# A nanobody against ClpS

The target is ClpS from a Lentimicrobiaceae bacterium, a member of the adaptor family that delivers proteins to the Clp protease. The site is mostly helical surface, with a neighboring loop and strand, where nonpolar side chains lie among charged ones.

Target sequence, possibly a single domain: MGTKEKTSVTPEVVEKEADLKNLILYNDDYNTFDFIIDSLVEVCGHDHNQAENCAIIAHHKGKCHIKKGNMDVIRPIYVEMTNRQITVEIV

Starting nanobody (VHH): QVQLQESGGGLVQPGGSLRLSCAASGSISGIVFMGWYRQPPGKQREWVATIFKSGRINYADSVKGRFAISRDNAKNTVYLQMNDLKPEDTAVYYCNAILSDGSSWGQGTQVTVSS

Here is the predicted structure of the unmutated complex.
Amino acid sequence: MGTKEKTSVTPEVVEKEADLKNLILYNDDYNTFDFIIDSLVEVCGHDHNQAENCAIIAHHKGKCHIKKGNMDVIRPIYVEMTNRQITVEIV
Amino acid sequence: QVQLQESGGGLVQPGGSLRLSCAASGSISGIVFMGWYRQPPGKQREWVATIFKSGRINYADSVKGRFAISRDNAKNTVYLQMNDLKPEDTAVYYCNAILSDGSSWGQGTQVTVSS
């Protein structure tokens, strides 16, 4: 006797692990720490401590992970950071 | 924690205009940016426009010059003014809000451009 699966209708978009992207900040020689920190707060939604830590990590290690999400989240951030001439990559 | 309600969709002839509204309520102080997306029939959802808390705005190339996003902070409402509408603008339009640790989406409003 088979198990009858419960049917539900969900209007929400369901995120899958394979659909999640990562936004990586790279170190650069053009932007000040304050500008990077302000941008991480304003565009990515970091609190100041998180943004400062990411800026420091990018400076010392060359790069830092700054946001994870589907492309609906990542694309607006990528566009704005790139428009600010901040080097970011979607992976 | 953030609830979004879209309104303003409908049926319009080519060349016409519509203004969509997205009212935000709940824990709105945590919103980093808001934007509009659309899902045309049988296609994947696509980005349309974004407005950041700072007031910076970006548009998809396909709507630049025809659509204008704006915000009324007193009403916690974001608008999408859509001018010179074309049949390819037919879609369900979704408002979204991005927070530091999540996102919120409205239920969508249908825009149909047809003669």
């Amino acid at each position: 006797m088979g198990t009858k699966e419960k049917t539900s209708v969900t209007p929400e978009v369901v995120e899958k692990e394979a659909d999640l992207k990562n936004l990586i900040l790279y170190n650069d020689d053009y932007n000040t720490f304050d500008f990077i920190i302000d941008s991480l707060v304003e565009v990515c939604g970091h609190d100041h401590n998180q943004a400062e830590n990411c800026a420091i990590i990018a400076h010392h290690k060359g790069k830092c992970h700054i946001k994870k999400g589907n492309m609906d989240v990542i694309r607006p951030i990528y566009v704005e950071m790139t428009n600010r001439q901040i080097t970011v990559e979607i992976v | 924690q953030v609830q979004l309600q879209e309104s303003g969709g409908g049926l319009v002839q080519p060349g016409g205009s519509l203004r969509l509204s997205c009212a935000a309520s709940g824990s709105i102080s945590g919103i980093v940016f808001m934007g509009w997306y659309r899902q045309p029939p049988g296609k994947q959802r696509e980005w349309v426009a974004t407005i950041f808390k700072s007031g910076r705005i970006n548009y998809a190339d396909s709507v630049k010059g025809r659509f204008a996003i704006s915000r009324d902070n007193a009403k916690n409402t974001v608008y999408l003014q859509m001018n010179d509408l074309k049949p390819e603008d037919t879609a369900v339009y979704y408002c979204n809000a991005i927070l530091s640790d999540g996102s919120s989406w409205g239920q969508g409003t249908q825009v149909t451009v047809s003669s």

Numbering runs sequentially along each chain and follows no antibody scheme. The target's helices supply Glu42, Val43, Asp72, Val73, Arg75, Pro76, Ile77, Val79, Glu80, Asn83 and Arg84; Gly45 is in the loop and Lys67 in the strand.

Nothing here is measured in a laboratory: all structures and outcomes are computed predictions. Each variant carries substitutions in the binder and is compared with its parent, the best design up to that point.

## CDR2 and the surface around target Glu80

True or false: R56K+N58D is predicted to favor binding relative to the starting design.

False; predicted binding is about the same, and the parent stays. In the binder's CDR2, Lys56 preserves the salt bridge that Arg56 makes with target Glu80, without the close approach to the positive Arg84. Asp58, like Asn58, touches target Val79 and hydrogen-bonds to Asn83, but it trades the hydrogen bond to Glu80 for a meeting of like charges. Binder Ser100 also loses its packing against target Gly45. Gains and losses may cancel.

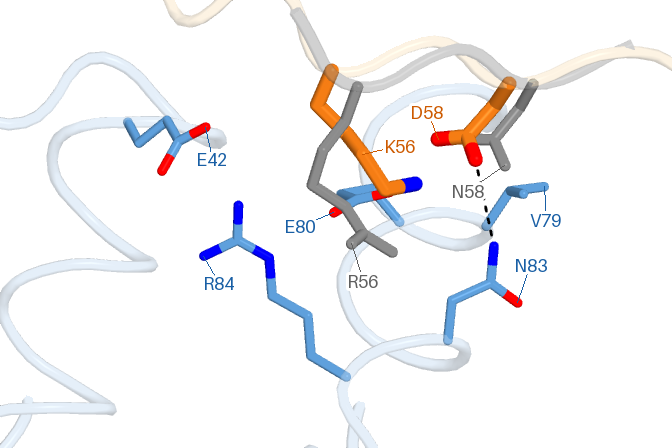
R56K+N58D near target Val79, Glu80, Asn83 and Arg84, with old side chains in gray, new ones in orange and target residues in blue. Only one of the repeated predictions is pictured each time, with dashes for its possible hydrogen bonds; the discussion ignores those that don't recur across predictions.

How does the F52G variant compare with the parent in predicted affinity?

It falls far short. Binder Phe52 lies against target Val43 and Glu80, and with glycine there the complex cannot be modelled reliably. Removing the ring probably leaves a gap over that surface.

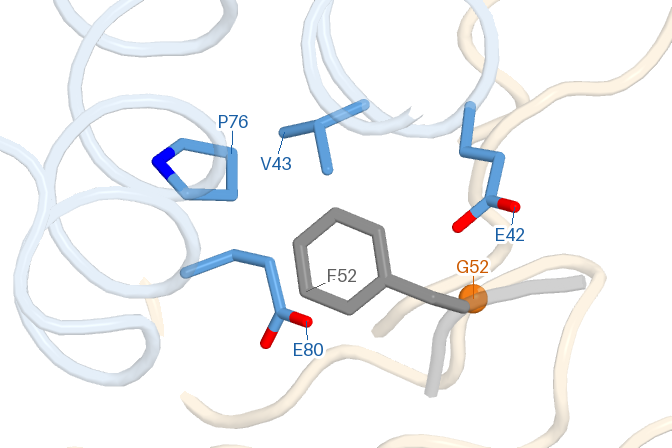
F52G with target Glu42, Val43, Pro76 and Glu80.

Is K53S+R56S predicted to be a poorer binder than the parent?

No, it is predicted to be a better one, and it becomes the parent. Binder position 53 has no consistent target contact as lysine or serine. Ser56 replaces the salt bridge to target Glu80 with a hydrogen bond and puts no positive charge near Arg84. A short, neutral side chain may suit these mixed charges, but the gain cannot be assigned to either substitution alone.

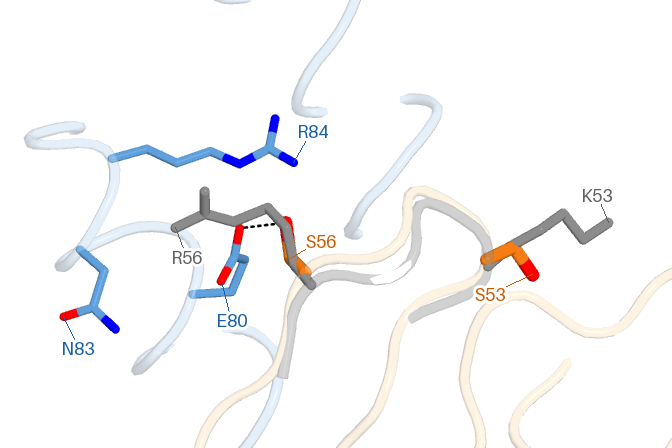
K53S+R56S with target Glu80, Asn83 and Arg84.

## CDR1, CDR3 and the surface around target Pro76

If F33L+S100Y goes into the binder, is the modelled complex more or less stable?

Much less stable. In CDR1, Phe33 covers target Pro76 and Ile77, whereas Leu33 reaches only Pro76. In CDR3, Tyr100 keeps the serine's contact with target Gly45 and its backbone hydrogen bond to Lys67, and adds packing against His46 and Gln50 and a hydrogen bond to Gln50. The lost nonpolar contact may outweigh these additions, although the tyrosine could carry a cost of its own.

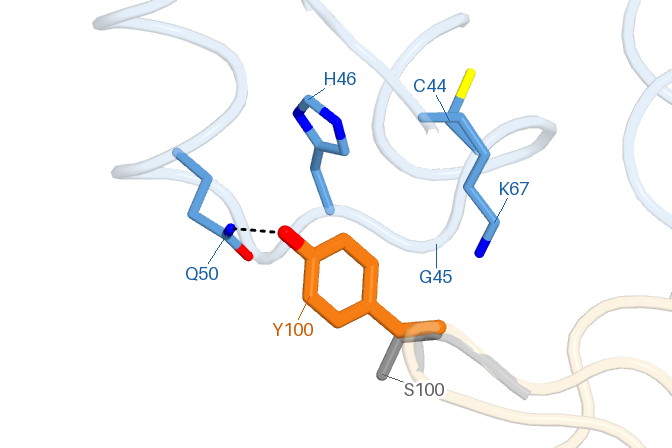
S100Y with target Gly45, His46, Gln50 and Lys67, the old binder superimposed on the new pose.

How should F33V be ranked against the parent in predicted binding?

Far below it, with no dependable placement on the target. This variant isolates binder position 33. Valine is nonpolar but much shorter than phenylalanine, so covering target Pro76 and Ile77 appears to take size or a flat ring as well as hydrophobicity.

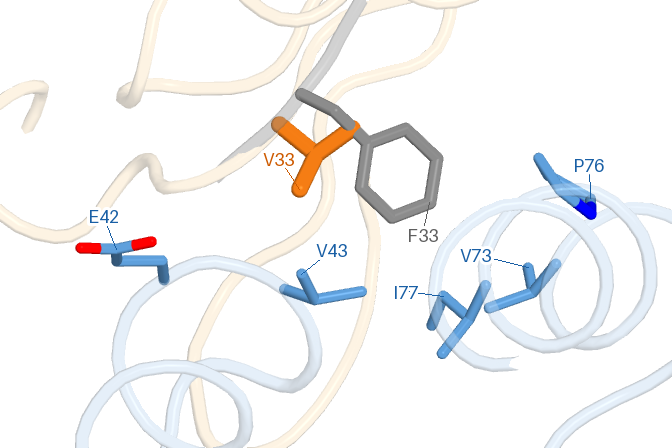
F33V with target Val43, Val73, Pro76 and Ile77.

## CDR2 and CDR3 along the target helices

True or false: N58M+I98Y makes the nanobody a weaker binder in the prediction.

True; predicted binding is far weaker, and the binding arrangement is uncertain. Methionine cannot reproduce the hydrogen bonds from binder Asn58 to target Glu80 and Asn83. Tyrosine brings a large ring to the spot where Ile98, in CDR3, meets target Val73. Either change could be responsible.

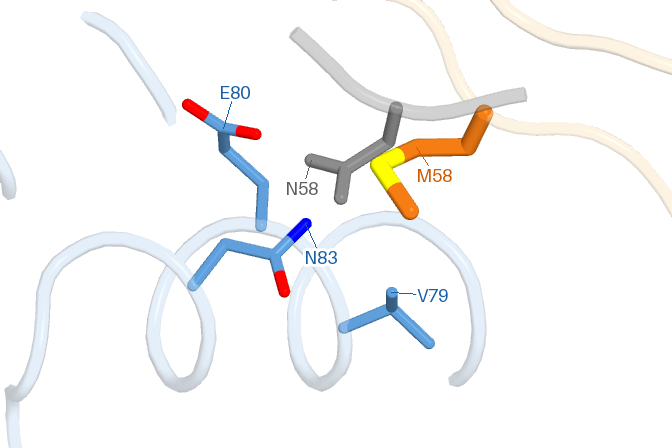
N58M with target Val79, Glu80 and Asn83.

True or false: relative to the parent, F52L+L99I is expected to favor binding.

False; it is expected to disfavor binding strongly, and no trustworthy complex emerges. Binder Leu99 only grazes target Lys67, while Phe52 rests on Val43 and Glu80. Loss of the ring is the likelier cause, though isoleucine's branching could also disturb CDR3.

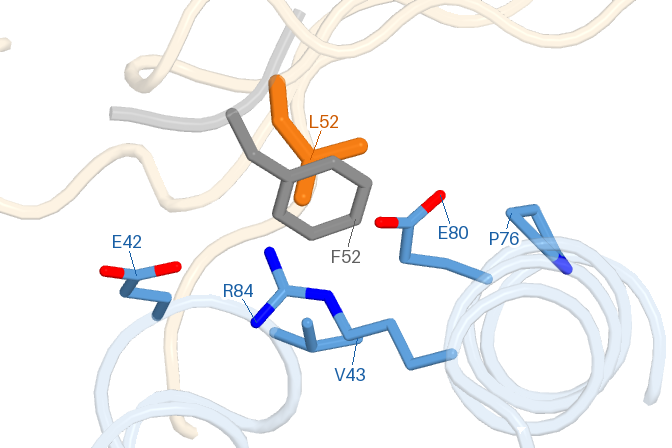
F52L with target Glu42, Val43, Pro76 and Glu80.

How does S54D+N58G compare with the parent in predicted affinity?

It falls far short, and its position on the target is unresolved. The parent's Ser54, in CDR2, touches target Glu42, so aspartate would bring like charges together. Glycine at 58 removes the side chain that meets target Val79, Glu80 and Asn83. Both are plausible costs, and this variant does not separate them.

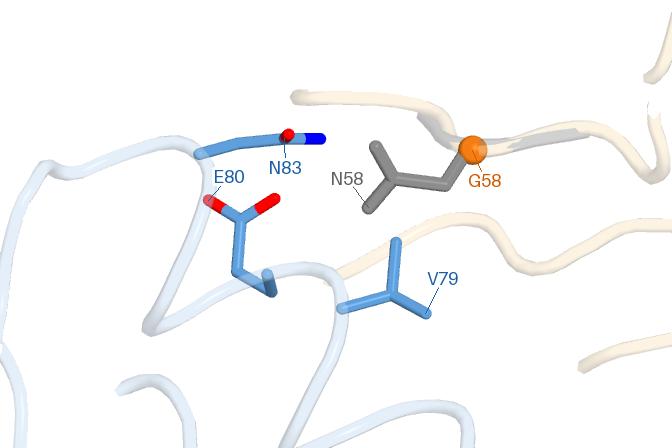
N58G with target Val79, Glu80 and Asn83, the variant superimposed on the earlier design's pose.

Is T50F predicted to be a poorer binder than the parent?

Yes, a far poorer one by prediction, with no reliable binding geometry. The small Thr50 of CDR2 already sits against target Pro76. Aromatic rings often stack well on proline, but there is probably no room here for one.

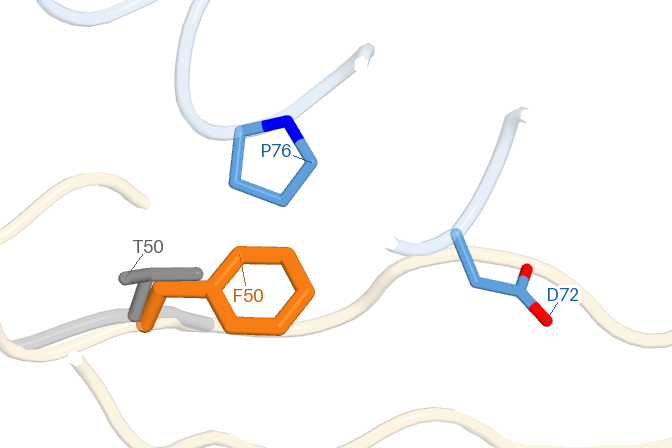
T50F with target Asp72 and Pro76.

With N58E in the binder, is the modelled complex more or less stable?

Much less stable. Glu58 still touches target Val79 and hydrogen-bonds to Asn83, but it presses a negative charge against Glu80, where asparagine makes a hydrogen bond. The binder shifts, bringing its Trp47 onto target Pro76 and taking its Ser100 off Gly45. Aspartate is tolerated here in R56K+N58D, so charge alone is an incomplete explanation; glutamate's extra length may matter, as may the absence of a neighboring Lys56.

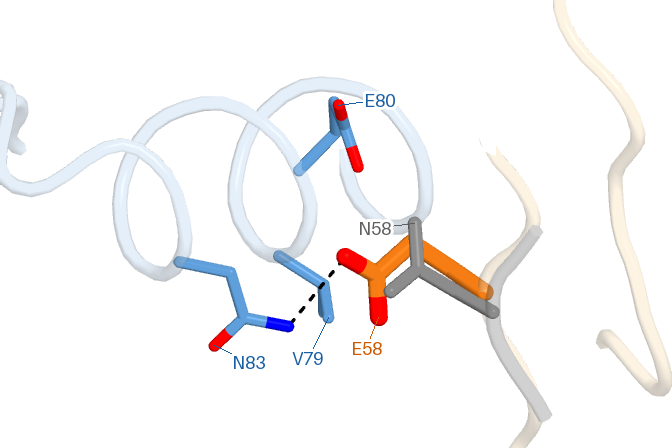
N58E with target Val79, Glu80 and Asn83.

## The target's Gly45 loop and Glu80

Where should V32F be ranked against the parent in predicted binding?

Far below it. Val32 of CDR1 nestles against target Val43 and Gly45, and with phenylalanine the binder finds no convincing placement. Because glycine has no side chain, the binder lies close to the target's backbone here, which probably leaves little space for a ring.

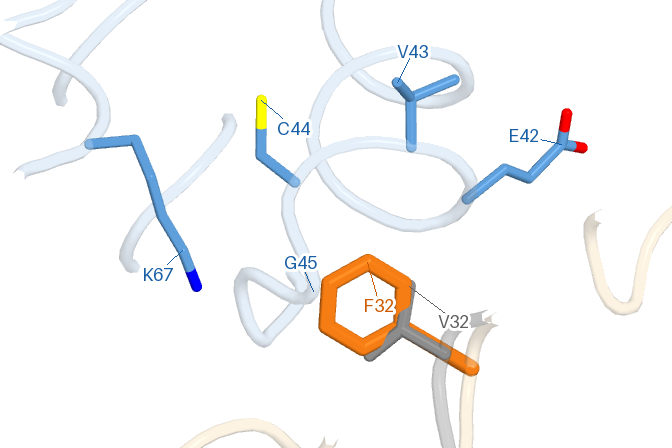
V32F with target Glu42, Val43, Cys44 and Gly45, the variant superimposed on the earlier design's pose.

True or false: S56T weakens predicted binding.

True; predicted binding is weaker, though the drop is more moderate. Binder Thr56 touches target Glu80 but loses the hydrogen bond that Ser56 makes to it. Threonine also has a hydroxyl, so its added methyl group may be turning that hydroxyl away.

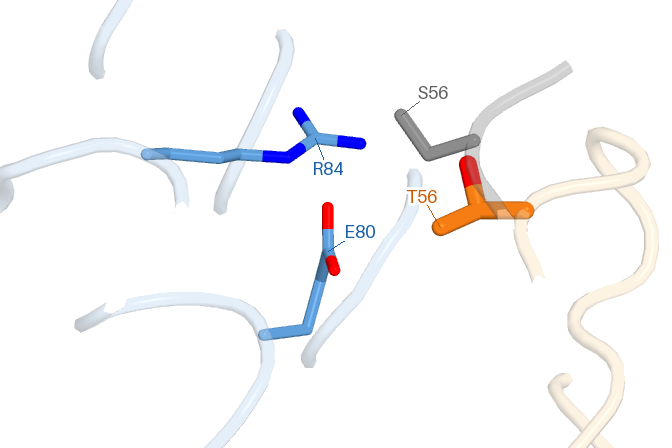
S56T with target Glu80 and Arg84.

True or false: relative to the parent, V32E is predicted to favor binding.

False; it is predicted to disfavor binding heavily, and the modelled complex is unreliable. A longer, charged side chain replaces the valine against target Val43 and Gly45, where a carboxylate would probably lose water without gaining a partner. Together with V32F, this suggests that binder position 32 needs to be compact and nonpolar.

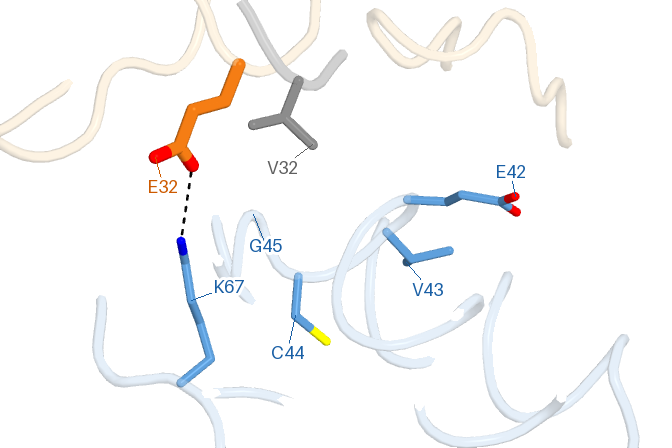
V32E with target Glu42, Val43, Gly45 and Lys67.

## Contacts with target Val73 and Glu42

How does I98Q compare with the parent in predicted affinity?

It outperforms the parent by a wide margin and replaces it, joining K53S+R56S. Binder Gln98 lies against target Val73 just as Ile98 does, so the contacts do not explain the gain. Possibly an unbranched chain with a polar tip fits this part of CDR3 more comfortably.

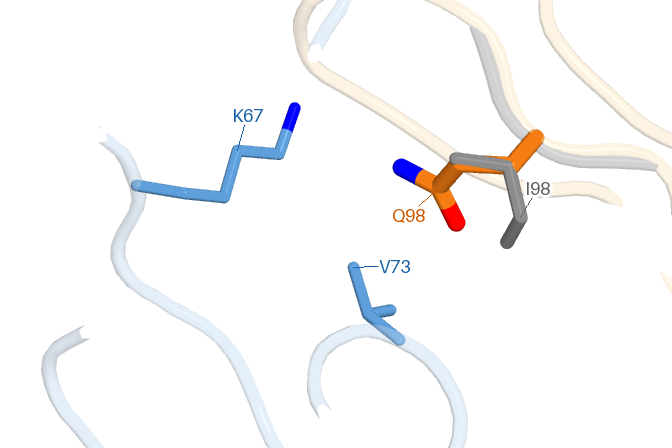
I98Q with target Lys67 and Val73, the old binder superimposed on the new pose.

Is S54V predicted to be a poorer binder than the parent?

No, it is a better binder in the prediction and is carried forward. Binder Ser54 and Val54 both touch target Glu42, so no new partner accounts for the change. Valine may cover the nonpolar stem of the glutamate more fully than serine does.

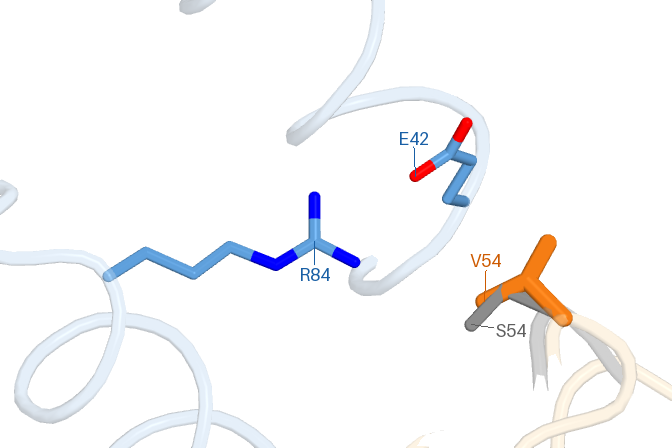
S54V with target Glu42 and Arg84.

## Binder positions 52 and 58 on the target helices

If F52L+N58D goes into the parent, is the modelled complex more or less stable?

Much less stable, and too uncertain to read contacts from. Leucine removes the ring lying on target Val43 and Glu80, while aspartate puts a negative charge beside Glu80. Both variants containing F52L fare badly and N58D is tolerated once, which casts more suspicion on the leucine. Neither substitution is tested alone, however.

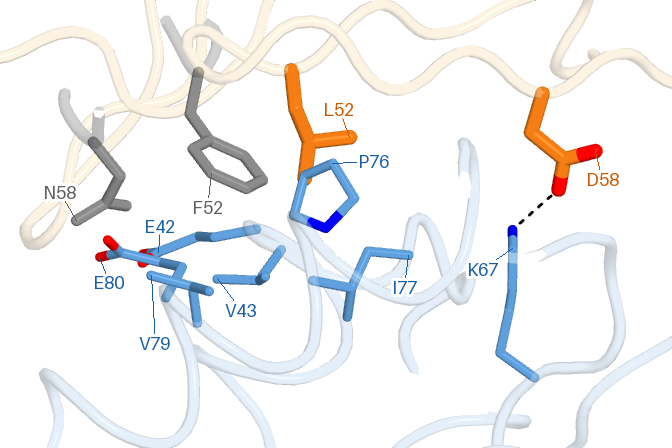
F52L+N58D with target Val43, Pro76, Val79 and Glu80.

How should F52I be ranked against the parent in predicted binding?

Far below it. Binder Ile52 still touches target Val43 and Glu80, so the identity of the partners does not explain the loss. A branched aliphatic chain presumably fits that surface less well than a broad, flat ring.

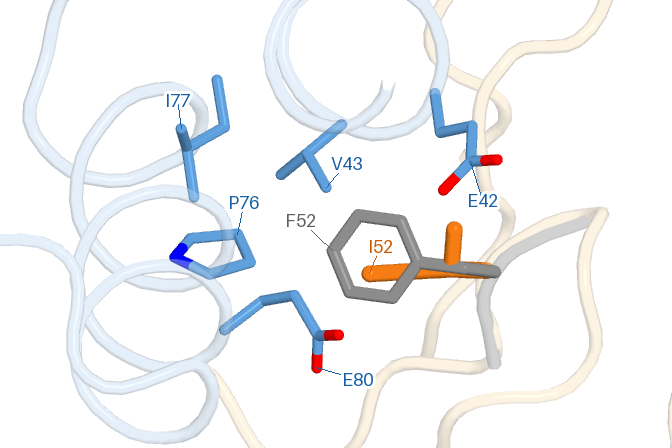
F52I with target Val43, Pro76, Ile77 and Glu80.

True or false: F52N makes the nanobody a weaker binder in the prediction.

True; it is predicted to be far weaker, with no credible bound arrangement. Asparagine could in principle hydrogen-bond to target Glu80, but it offers Val43 little nonpolar surface. Like glycine, leucine and isoleucine, it lacks the large aromatic face that binder position 52 seems to need.

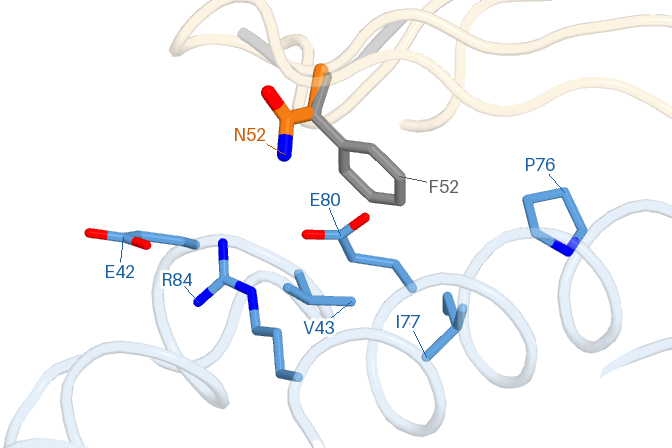
F52N with target Glu42, Val43, Pro76 and Glu80, the variant superimposed on the earlier design's pose.

True or false: relative to the parent, N58Y is expected to favor binding.

False; it is expected to disfavor binding sharply. Binder Tyr58 keeps the contact with target Val79 and the hydrogen bonds to Glu80 and Asn83, and adds packing against Glu80. But the binder moves: its Phe52 gains target Pro76, while framework residues Trp47 and Trp105 lose Val79 and Asp72, respectively. The longer side chain seems to satisfy its own partners by displacing the rest of the interface.

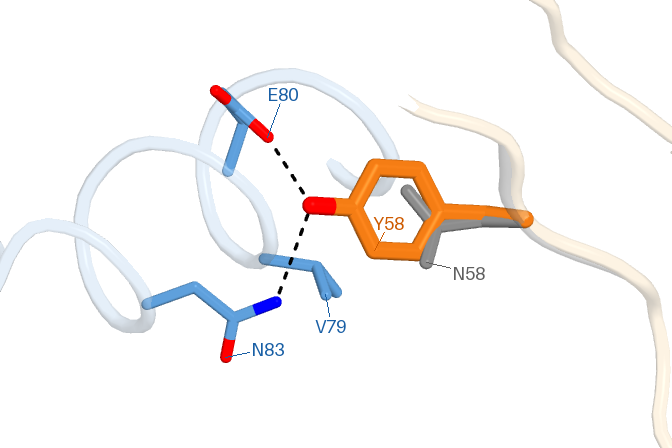
N58Y with target Val79, Glu80 and Asn83, the old binder superimposed on the new pose.

## What this target wants from a binder

The best design overall carries K53S+S54V+R56S+I98Q. It is predicted to bind far better than the starting nanobody, and its interface is modelled with confidence.

Final sequence: QVQLQESGGGLVQPGGSLRLSCAASGSISGIVFMGWYRQPPGKQREWVATIFSVGSINYADSVKGRFAISRDNAKNTVYLQMNDLKPEDTAVYYCNAQLSDGSSWGQGTQVTVSS

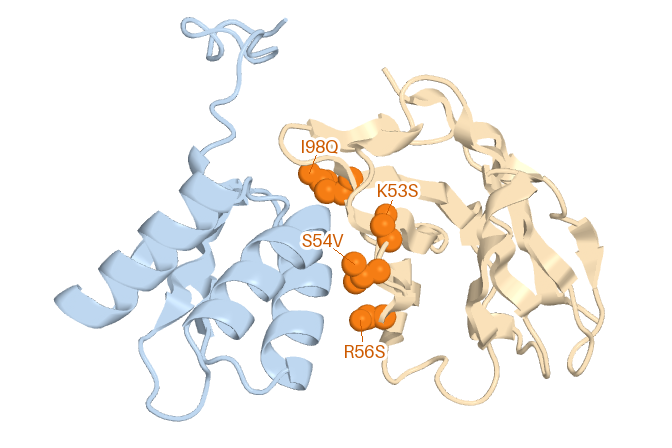
The whole final complex, with the target in pale blue, the binder in pale orange and side chains that differ from the start as orange spheres.

The predictions favor a closely fitted nonpolar center. Binder Phe33 covers target Pro76 and Ile77, and binder Phe52 covers Val43 and Glu80; every variant that replaces either ring fares far worse. Beside them, compact side chains are preferred, with binder Val32 against target Val43 and Gly45 and binder Thr50 against Pro76.

Around target Glu80, the predictions favor short, neutral hydrogen-bonding groups: Asn58, which also reaches target Val79 and Asn83, and Ser56, which arrives together with Ser53. They also favor binder Val54 against target Glu42 and, most markedly, Gln98 against Val73, although the reasons for these gains are uncertain.

The framework contributes contacts that no substitution tests. Binder Tyr37, Arg45 and Trp105 surround target Asp72, with Arg45 forming a salt bridge, and Trp47 lies across target Arg75, Pro76 and Val79. In CDR3, Ser100 touches target Gly45 and holds Lys67 through a backbone hydrogen bond.

The predictions argue against shrinking binder positions 33 or 52, putting a ring at 32 or 50, placing a negative charge at 32, using threonine at 56, and lengthening 58. On this surface, extra contacts at one position are no guarantee of a better overall fit.